# Designing a minibinder for a MerR family regulator

The target, a MerR family transcriptional regulator from Actinomycetes: MRIGDLARQTGVSVRSLRYYEQQGLLASTRSAGGQREYPAAAVDRVIRIQEMFAAGVPSRVLAELLPCIHDTDGSPNATATPWLTETLTAERDRIDAAIKDLHRTRALLDEVIGTAQGTQGAQRAQDTATLASEANSERR

The starting binder, 79 residues long: MKREELDQARKELIRDLGNIASLYKKNHERLGTSAEAVIKNVSELAEFQVKENPELEPYAAELMEIFRDFIEDFEAANQ

Predicted complex (target, then binder):
């Protein structure tokens, strides 16, 4: 099918399909007349791209993941290799690290919010007492 | 760029971002999708379309703000 037919069947604009092609997520073949054509399976490929794109999978990760899965249901296929698995594992670890940093930030905000709610005087009195204690214990 | 082509590009960008927002909503309850990651993906797609059609830039910028607000409002309502 031509790119216009693919756009109609998927509900994705031609311009977005060209973006996916530029990112290496979607491929075309050439007809005898030199026109770009897409196989019927490209419909499922575009649907898979859209789902993972909306799930926040970066384009570069998706380009490496898509060859390793079946377009129809996203299950692993025979081309998943240990070498590619190492690359995808590294990206997962990078994402996990970012998640941990966000959790730490959120935990700090929760503490600040709790402190702000309790700042009517009791907490300032305690900070004053702590400073006084440290000043009294200074011997050098 | 011709006005008709720009109008069509604007309509298609709205449709594409709307489709992605709908999928984000569907996935959020199942997968815990990161709002920032989806916004980054959509921003990169919009930047590509602007490179192909520079006259789209002010519209794409406004639409990205609307998309970001939609995603962030949805996350706040689902906290």
């Amino acid at each position: 099918m031509r790119i216009g037919d693919l756009a109609r069947q998927t509900g994705v604009s031609v311009r977005s399909l060209r973006y996916y092609e530029q990112q290496g997520l979607l491929a075309s073949t050439r007809s005898a007349g030199g026109q770009r054509e897409y196989p019927a399976a490209a419909v499922d490929r575009v649907i898979r791209i859209q789902e993972m794109f909306a799930a926040g999978v970066p384009s570069r990760v998706l380009a490496e993941l898509l060859p390793c899965i079946h377009d129809t249901d996203g299950s692993p296929n025979a081309t998943a290799t240990p070498w590619l698995t190492e690359t995808l594992t590294a990206e997962r670890d990078r994402i996990d690290a970012a998640i941990k940093d966000l959790h730490r930030t959120r935990a700090l905000l929760d503490e600040v919010i709790g402190t702000a709610q309790g700042t009517q005087g009791a907490q300032r009195a305690q900070d004053t007492a702590t400073l006084a204690s440290e000043a009294n214990s200074e011997r050098r | 760029m011709k006005r008709e082509e720009l109008d069509q590009a604007r309509k298609e960008l709205i449709r594409d971002l709307g489709n992605i927002a709908s999928l984000y909503k569907k996935n959020h309850e199942r997968l815990g999708t990161s709002a920032e990651a989806v916004i980054k993906n959509v921003s990169e797609l919009a930047e590509f379309q602007v490179k192909e059609n520079p006259e789209l830039e002010p519209y794409a910028a406004e639409l990205m703000e609307i998309f970001r607000d939609f995603i962030e409002d949805f996350e706040a309502a689902n906290q």

Two binder helices lie across a site formed by target residues from G11 to Q22 and from Q50 to S59. All structures and binding outcomes here are computed, not measured. Each design mutates the best binder so far, called the parent, and is compared with it.

1. What do I20T and L23P do in the first helix? I20 rests against target F53 and A54, and L23 against target Q50, E51 and A54. The design ranks lower, and the model cannot place it reliably. Threonine offers less nonpolar surface and proline disrupts helices, so either could be responsible.

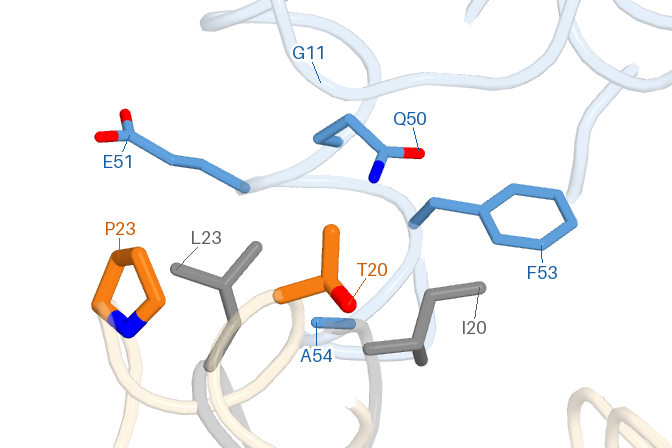
I20T and L23P overlaid on the parent's pose near target Q50, E51, F53 and A54, with old side chains gray, new ones orange and target residues blue. Only one of the repeated predictions is pictured each time, with dashes for its possible hydrogen bonds; the text counts only contacts that most of the models share.

2. How does F48H fare in the second helix? F48 lies against target R18, Y19 and Q22. The mutant is inferior by the score, and its placement is uncertain. The smaller, more polar ring probably covers this patch less well.

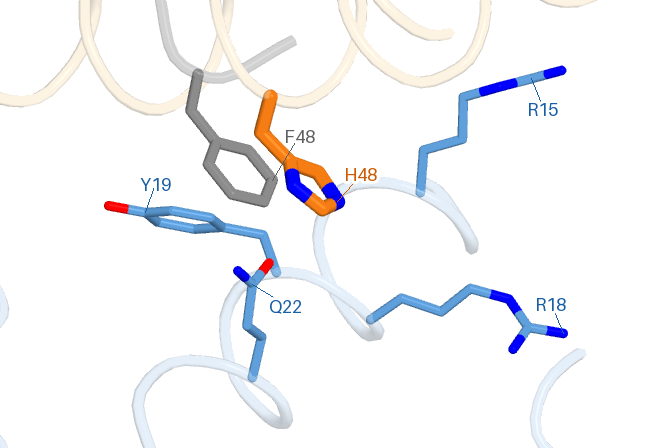
F48H with target R15, R18, Y19 and Q22.

3. What follows from Y24F with E52G? Y24 grazes target A54, while E52 forms a salt bridge with target R18. The design is less likely to bind, by the model, and has no dependable pose. Glycine removes the charge and may loosen the helix, though its effect is not isolated.

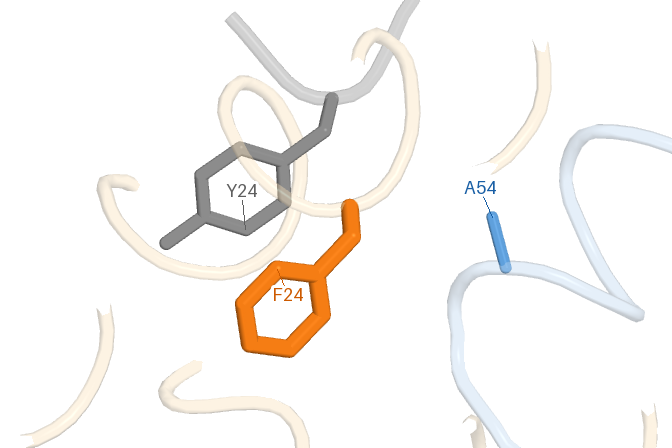
Y24F beside target A54.

4. What happens with Q49W? Q49 contacts target R15 and hydrogen-bonds to target S16. The modelled interface improves greatly, and this design becomes the parent. Tryptophan keeps both interactions and adds target S13, while binder V38 gains contact with target A54. The indole likely helps by combining a broad face with a hydrogen-bond donor.

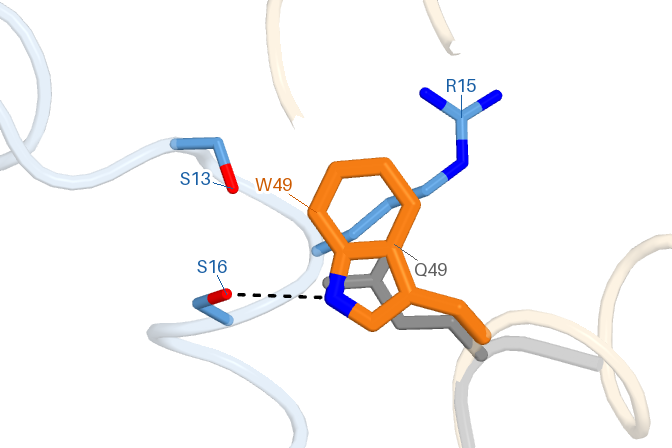
Q49W with target S13, R15 and S16.

5. How do R15L and D16T affect the first helix? Binder R15 skims target G11 and S13; D16 hydrogen-bonds to target S16 and to both backbone and side chain of target S13. The design ranks far lower. L15 finds no lasting contact, T16 keeps only a bond to S13, and binder W49 loses its bond to S16. Threonine seems unable to sustain aspartate's network, though R15L may contribute.

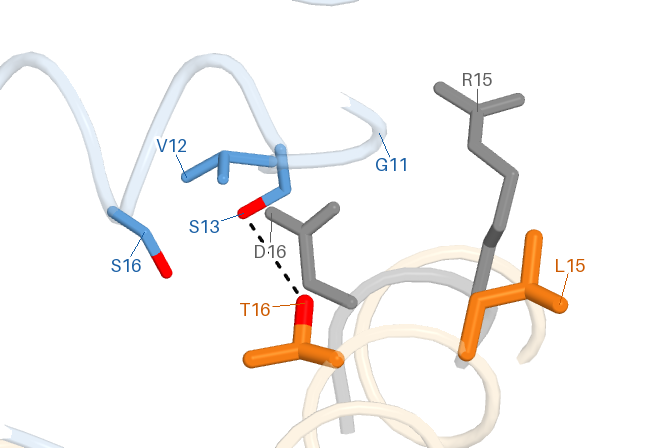
R15L and D16T with target G11, V12, S13 and S16.

6. What comes of V42A with E44Q? V42 brushes target F53, and E44 brushes target Y19. The ranking is essentially unchanged, and the parent stays. Both replacements keep those faint contacts, suggesting that neither original side chain contributes much.

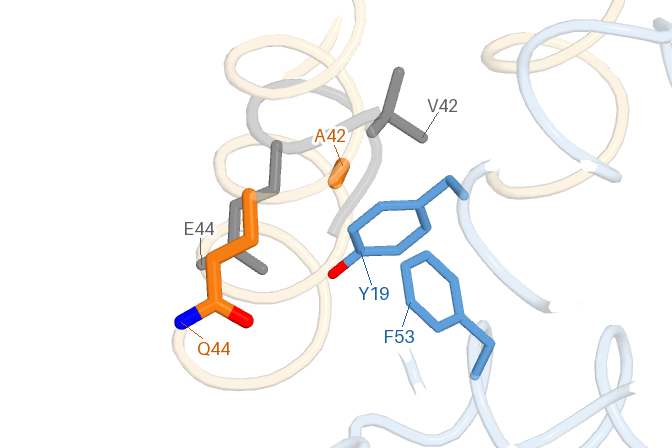
V42A and E44Q with target Y19 and F53.

7. How does the site respond to L45Y? L45 nestles against target S16, Y19 and F53. The modelled interface deteriorates sharply. Tyrosine hydrogen-bonds to S16 and still meets Y19, but leaves F53. Binder E12 and D16 lose packing against target S13, and W49 loses its hydrogen bond. The larger ring probably crowds the site.

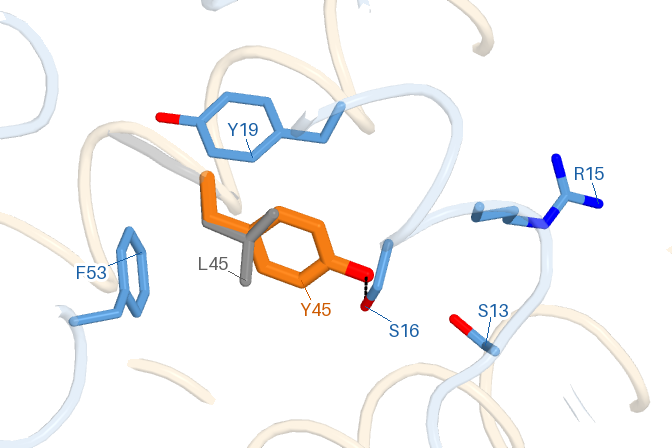
L45Y with target S16, Y19 and F53, the parent overlaid on the new pose.

8. What about I20L with A37P? I20 meets target F53 and A54, and A37 meets target G56. This design is superior by the score, and both mutations carry forward. L20 retains F53 and P37 retains G56. Binder N27 gains a bond to the backbone of target A54 and V38 reaches target A55, while E12 and W49 lose packing against target S13. Proline may suit the start of the second helix, but the credit cannot be divided.

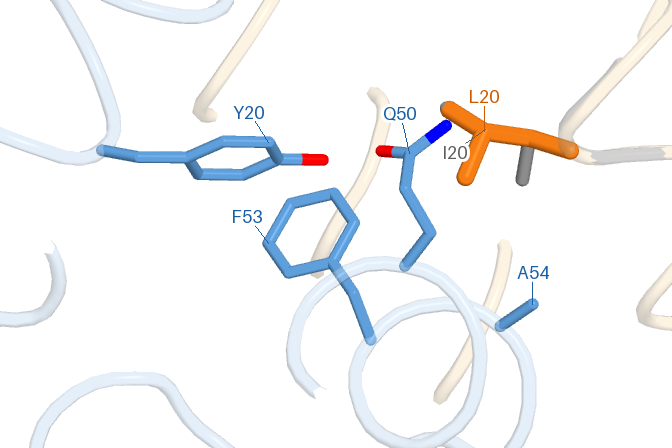
I20L with target Y20, Q50, F53 and A54.

9. Where do N41R and W49Y lead? N41 touches target F53 and hydrogen-bonds to the backbones of F53 and V57; W49 bonds to target S16. The design is much less likely to bind, by the model, with no trustworthy pose. Arginine may be too long for those backbone bonds, and tyrosine may not reproduce the indole's fit.

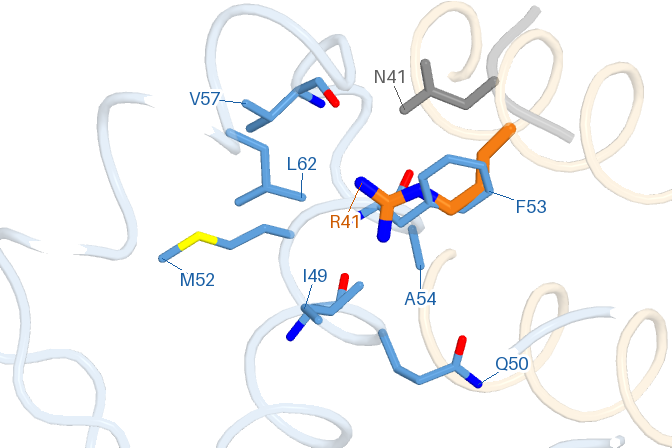
N41R overlaid on the parent's pose near target F53, A54 and V57.

10. What is the effect of L13V with L20D? L13 lightly touches target R15, and L20 sits against target F53. The result is far inferior by the score, and its docking is unresolved. A charge against the phenyl ring is the likelier cause, although valine also favors helices less than leucine does.

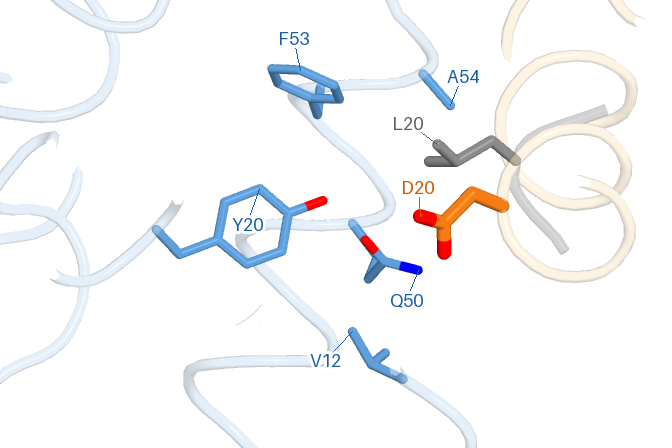
L20D overlaid on the parent's pose near target Y20, Q50, F53 and A54.

11. How do R15Q and P37I compare with the parent? Binder R15 grazes target G11, and P37 lies on target G56. The design ranks much lower. Q15 bonds to the G11 backbone and I37 adds target P58, but binder N27 loses its bond to target A54 and V38 leaves target A55. The branched isoleucine may disturb the seating on this side.

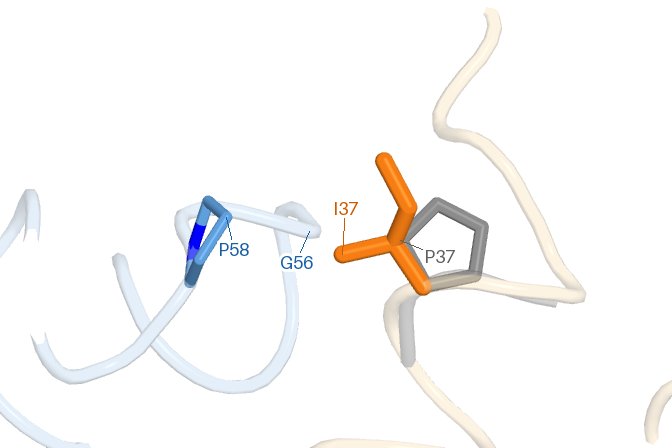
P37I with target G56 and P58, the parent overlaid on the new pose.

12. What do E12N and V42F change? E12 forms a salt bridge with target R15, and V42 just reaches target F53. The modelled interface deteriorates. The bridge disappears, as does binder N27's bond to target A54. Yet F42 meets target F53 and A54, and binder L20, F48 and W49 all gain contacts, so the contacts give no clear explanation.

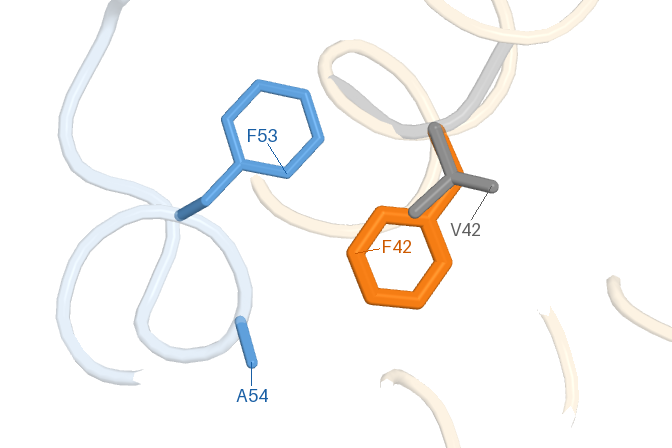
V42F with target F53 and A54.

13. How does L45M with E52K turn out? L45 contacts target S16, Y19 and F53, while E52 pairs with target R18. The design is inferior by the score. Methionine keeps all three partners, but K52 has no persistent contact, and binder N27 and W49 each lose a hydrogen bond. A positive charge facing the target's arginines is the more plausible problem.

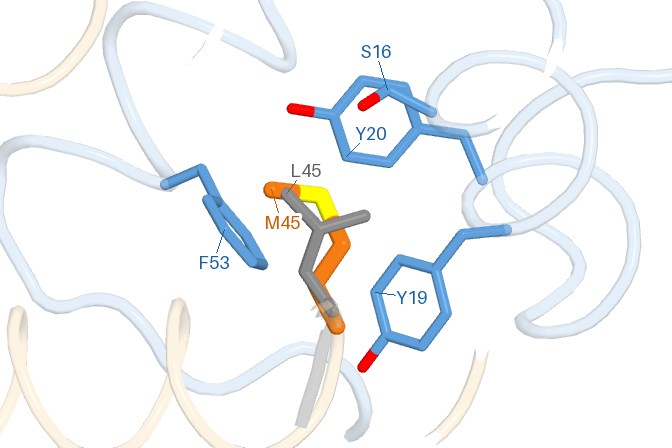
L45M with target S16, Y19, Y20 and F53, the parent overlaid on the new pose.

14. What results from E12T with L20Q? E12 pairs with target R15, and L20 rests on target F53. By the model, binding becomes far less likely. Q20 keeps F53 and bonds to target Q50, but the salt bridge goes, along with contacts from binder L23, V38 and W49. Position 20 seems to prefer a nonpolar group, though every polar replacement so far has come with a second mutation.

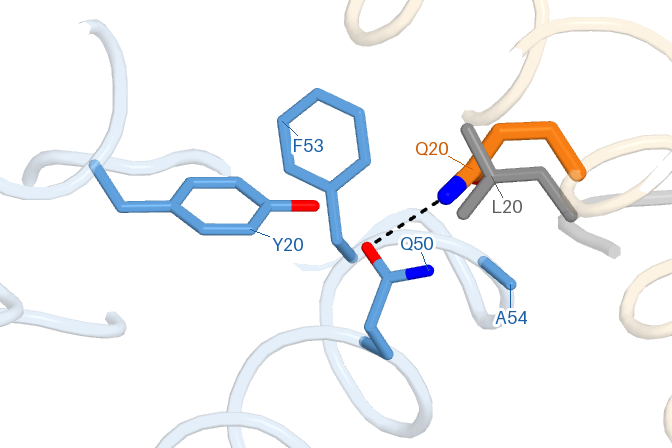
L20Q with target Y20, Q50, F53 and A54.

15. What happens when A9L joins N27A? A9 skims target R15; N27 touches target A55 and bonds to the backbones of target E51 and A54. The design ranks higher and becomes the parent. The pose shifts: L9 lies against R15, A27 keeps A55, binder L20 reaches A54 and W49 regains target S13. N27's bonds, E12's salt bridge and the A55 contacts of binder T33 and V38 are lost. Better nonpolar packing may outweigh these losses, though neither mutation is tested alone.

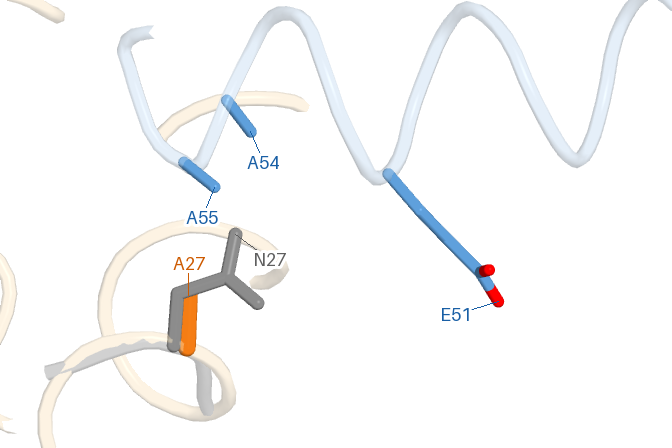
N27A with target E51, A54 and A55.

16. How does V38N perform? V38 sits against target A54. The mutant is greatly inferior by the score, and the model settles on no reliable arrangement. An amide against alanine's methyl group would probably give up water without gaining a partner.

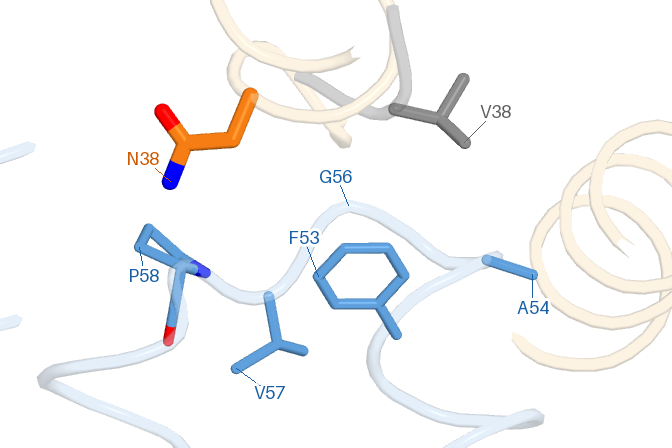
V38N overlaid on the parent's pose near target F53, A54 and G56.

17. What do N41L and L45R bring? N41 bonds to the backbones of target F53 and V57, and L45 meets target S16, Y19 and F53. The design ranks far lower, with its position in doubt. Leucine's side chain cannot hydrogen-bond, and arginine brings bulk and charge to a largely aromatic patch; either could explain the drop.

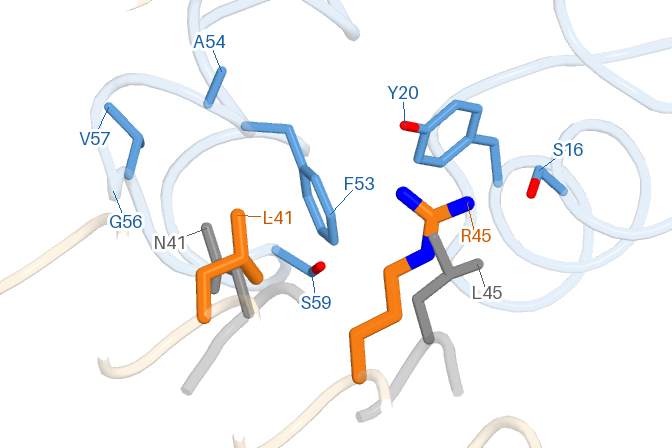
N41L and L45R overlaid on the parent's pose near target S16, F53 and V57.

18. What does N19R with L45D do? N19 bonds to the backbone of target G11, and L45 contacts target S16, Y19 and F53. The model rates the design much less likely to bind and cannot orient it with confidence. Aspartate probably suits the aromatic patch poorly, and arginine may forfeit the G11 bond.

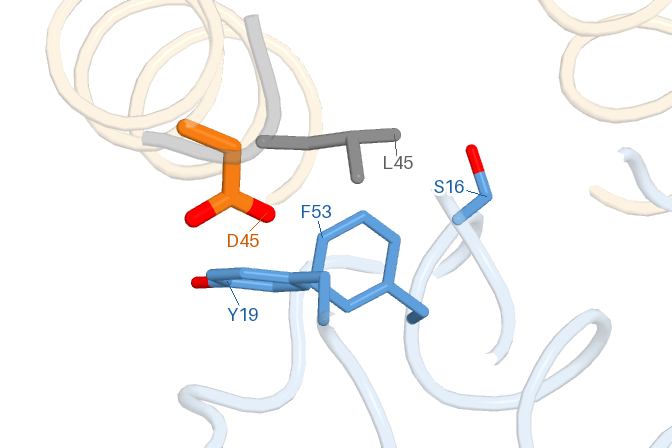
L45D overlaid on the parent's pose near target S16, Y19 and F53.

The best binder overall is design 15, which carries A9L, I20L, N27A, A37P and Q49W: MKREELDQLRKELIRDLGNLASLYKKAHERLGTSAEPVIKNVSELAEFWVKENPELEPYAAELMEIFRDFIEDFEAANQ

It ranks far above the start, and its interface is predicted with confidence.

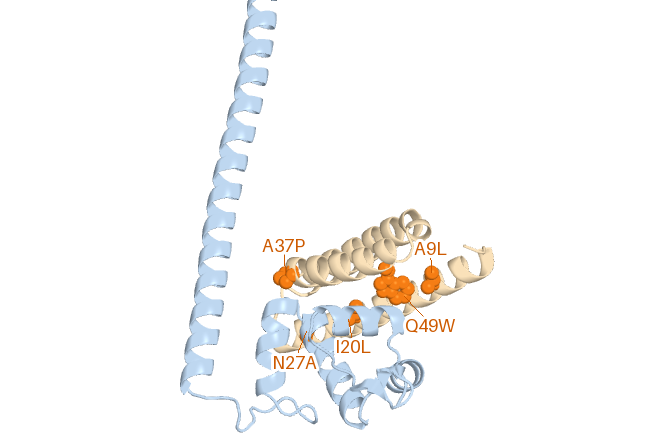
The final complex, with the target pale blue, the binder pale orange and side chains that differ from the start as orange spheres.

What does this target want from a binder? The predictions favor nonpolar side chains around target F53 to G56: leucines at binder positions 20 and 23, valine at 38, and compact A27 and P37. Across the site, they favor binder L45 against target Y19 and F53, F48 against target R18, Y19 and Q22, and L9 and W49 against target R15, with W49 also bonding to target S16. Short polar groups supply the other hydrogen bonds: binder D16 to target S13 and S16, N19 to the target G11 backbone, and N41 to the target F53 and V57 backbones. Binder E52 offers an acid to the target's arginines, finally pairing with R15.

The clearest evidence comes from single mutations, which favor tryptophan at 49 and argue against histidine at 48, tyrosine at 45 and asparagine at 38. Paired mutations suggest, less firmly, avoiding polar groups at 20, charges at 45, proline at 23, and replacement of D16, N41 or E52.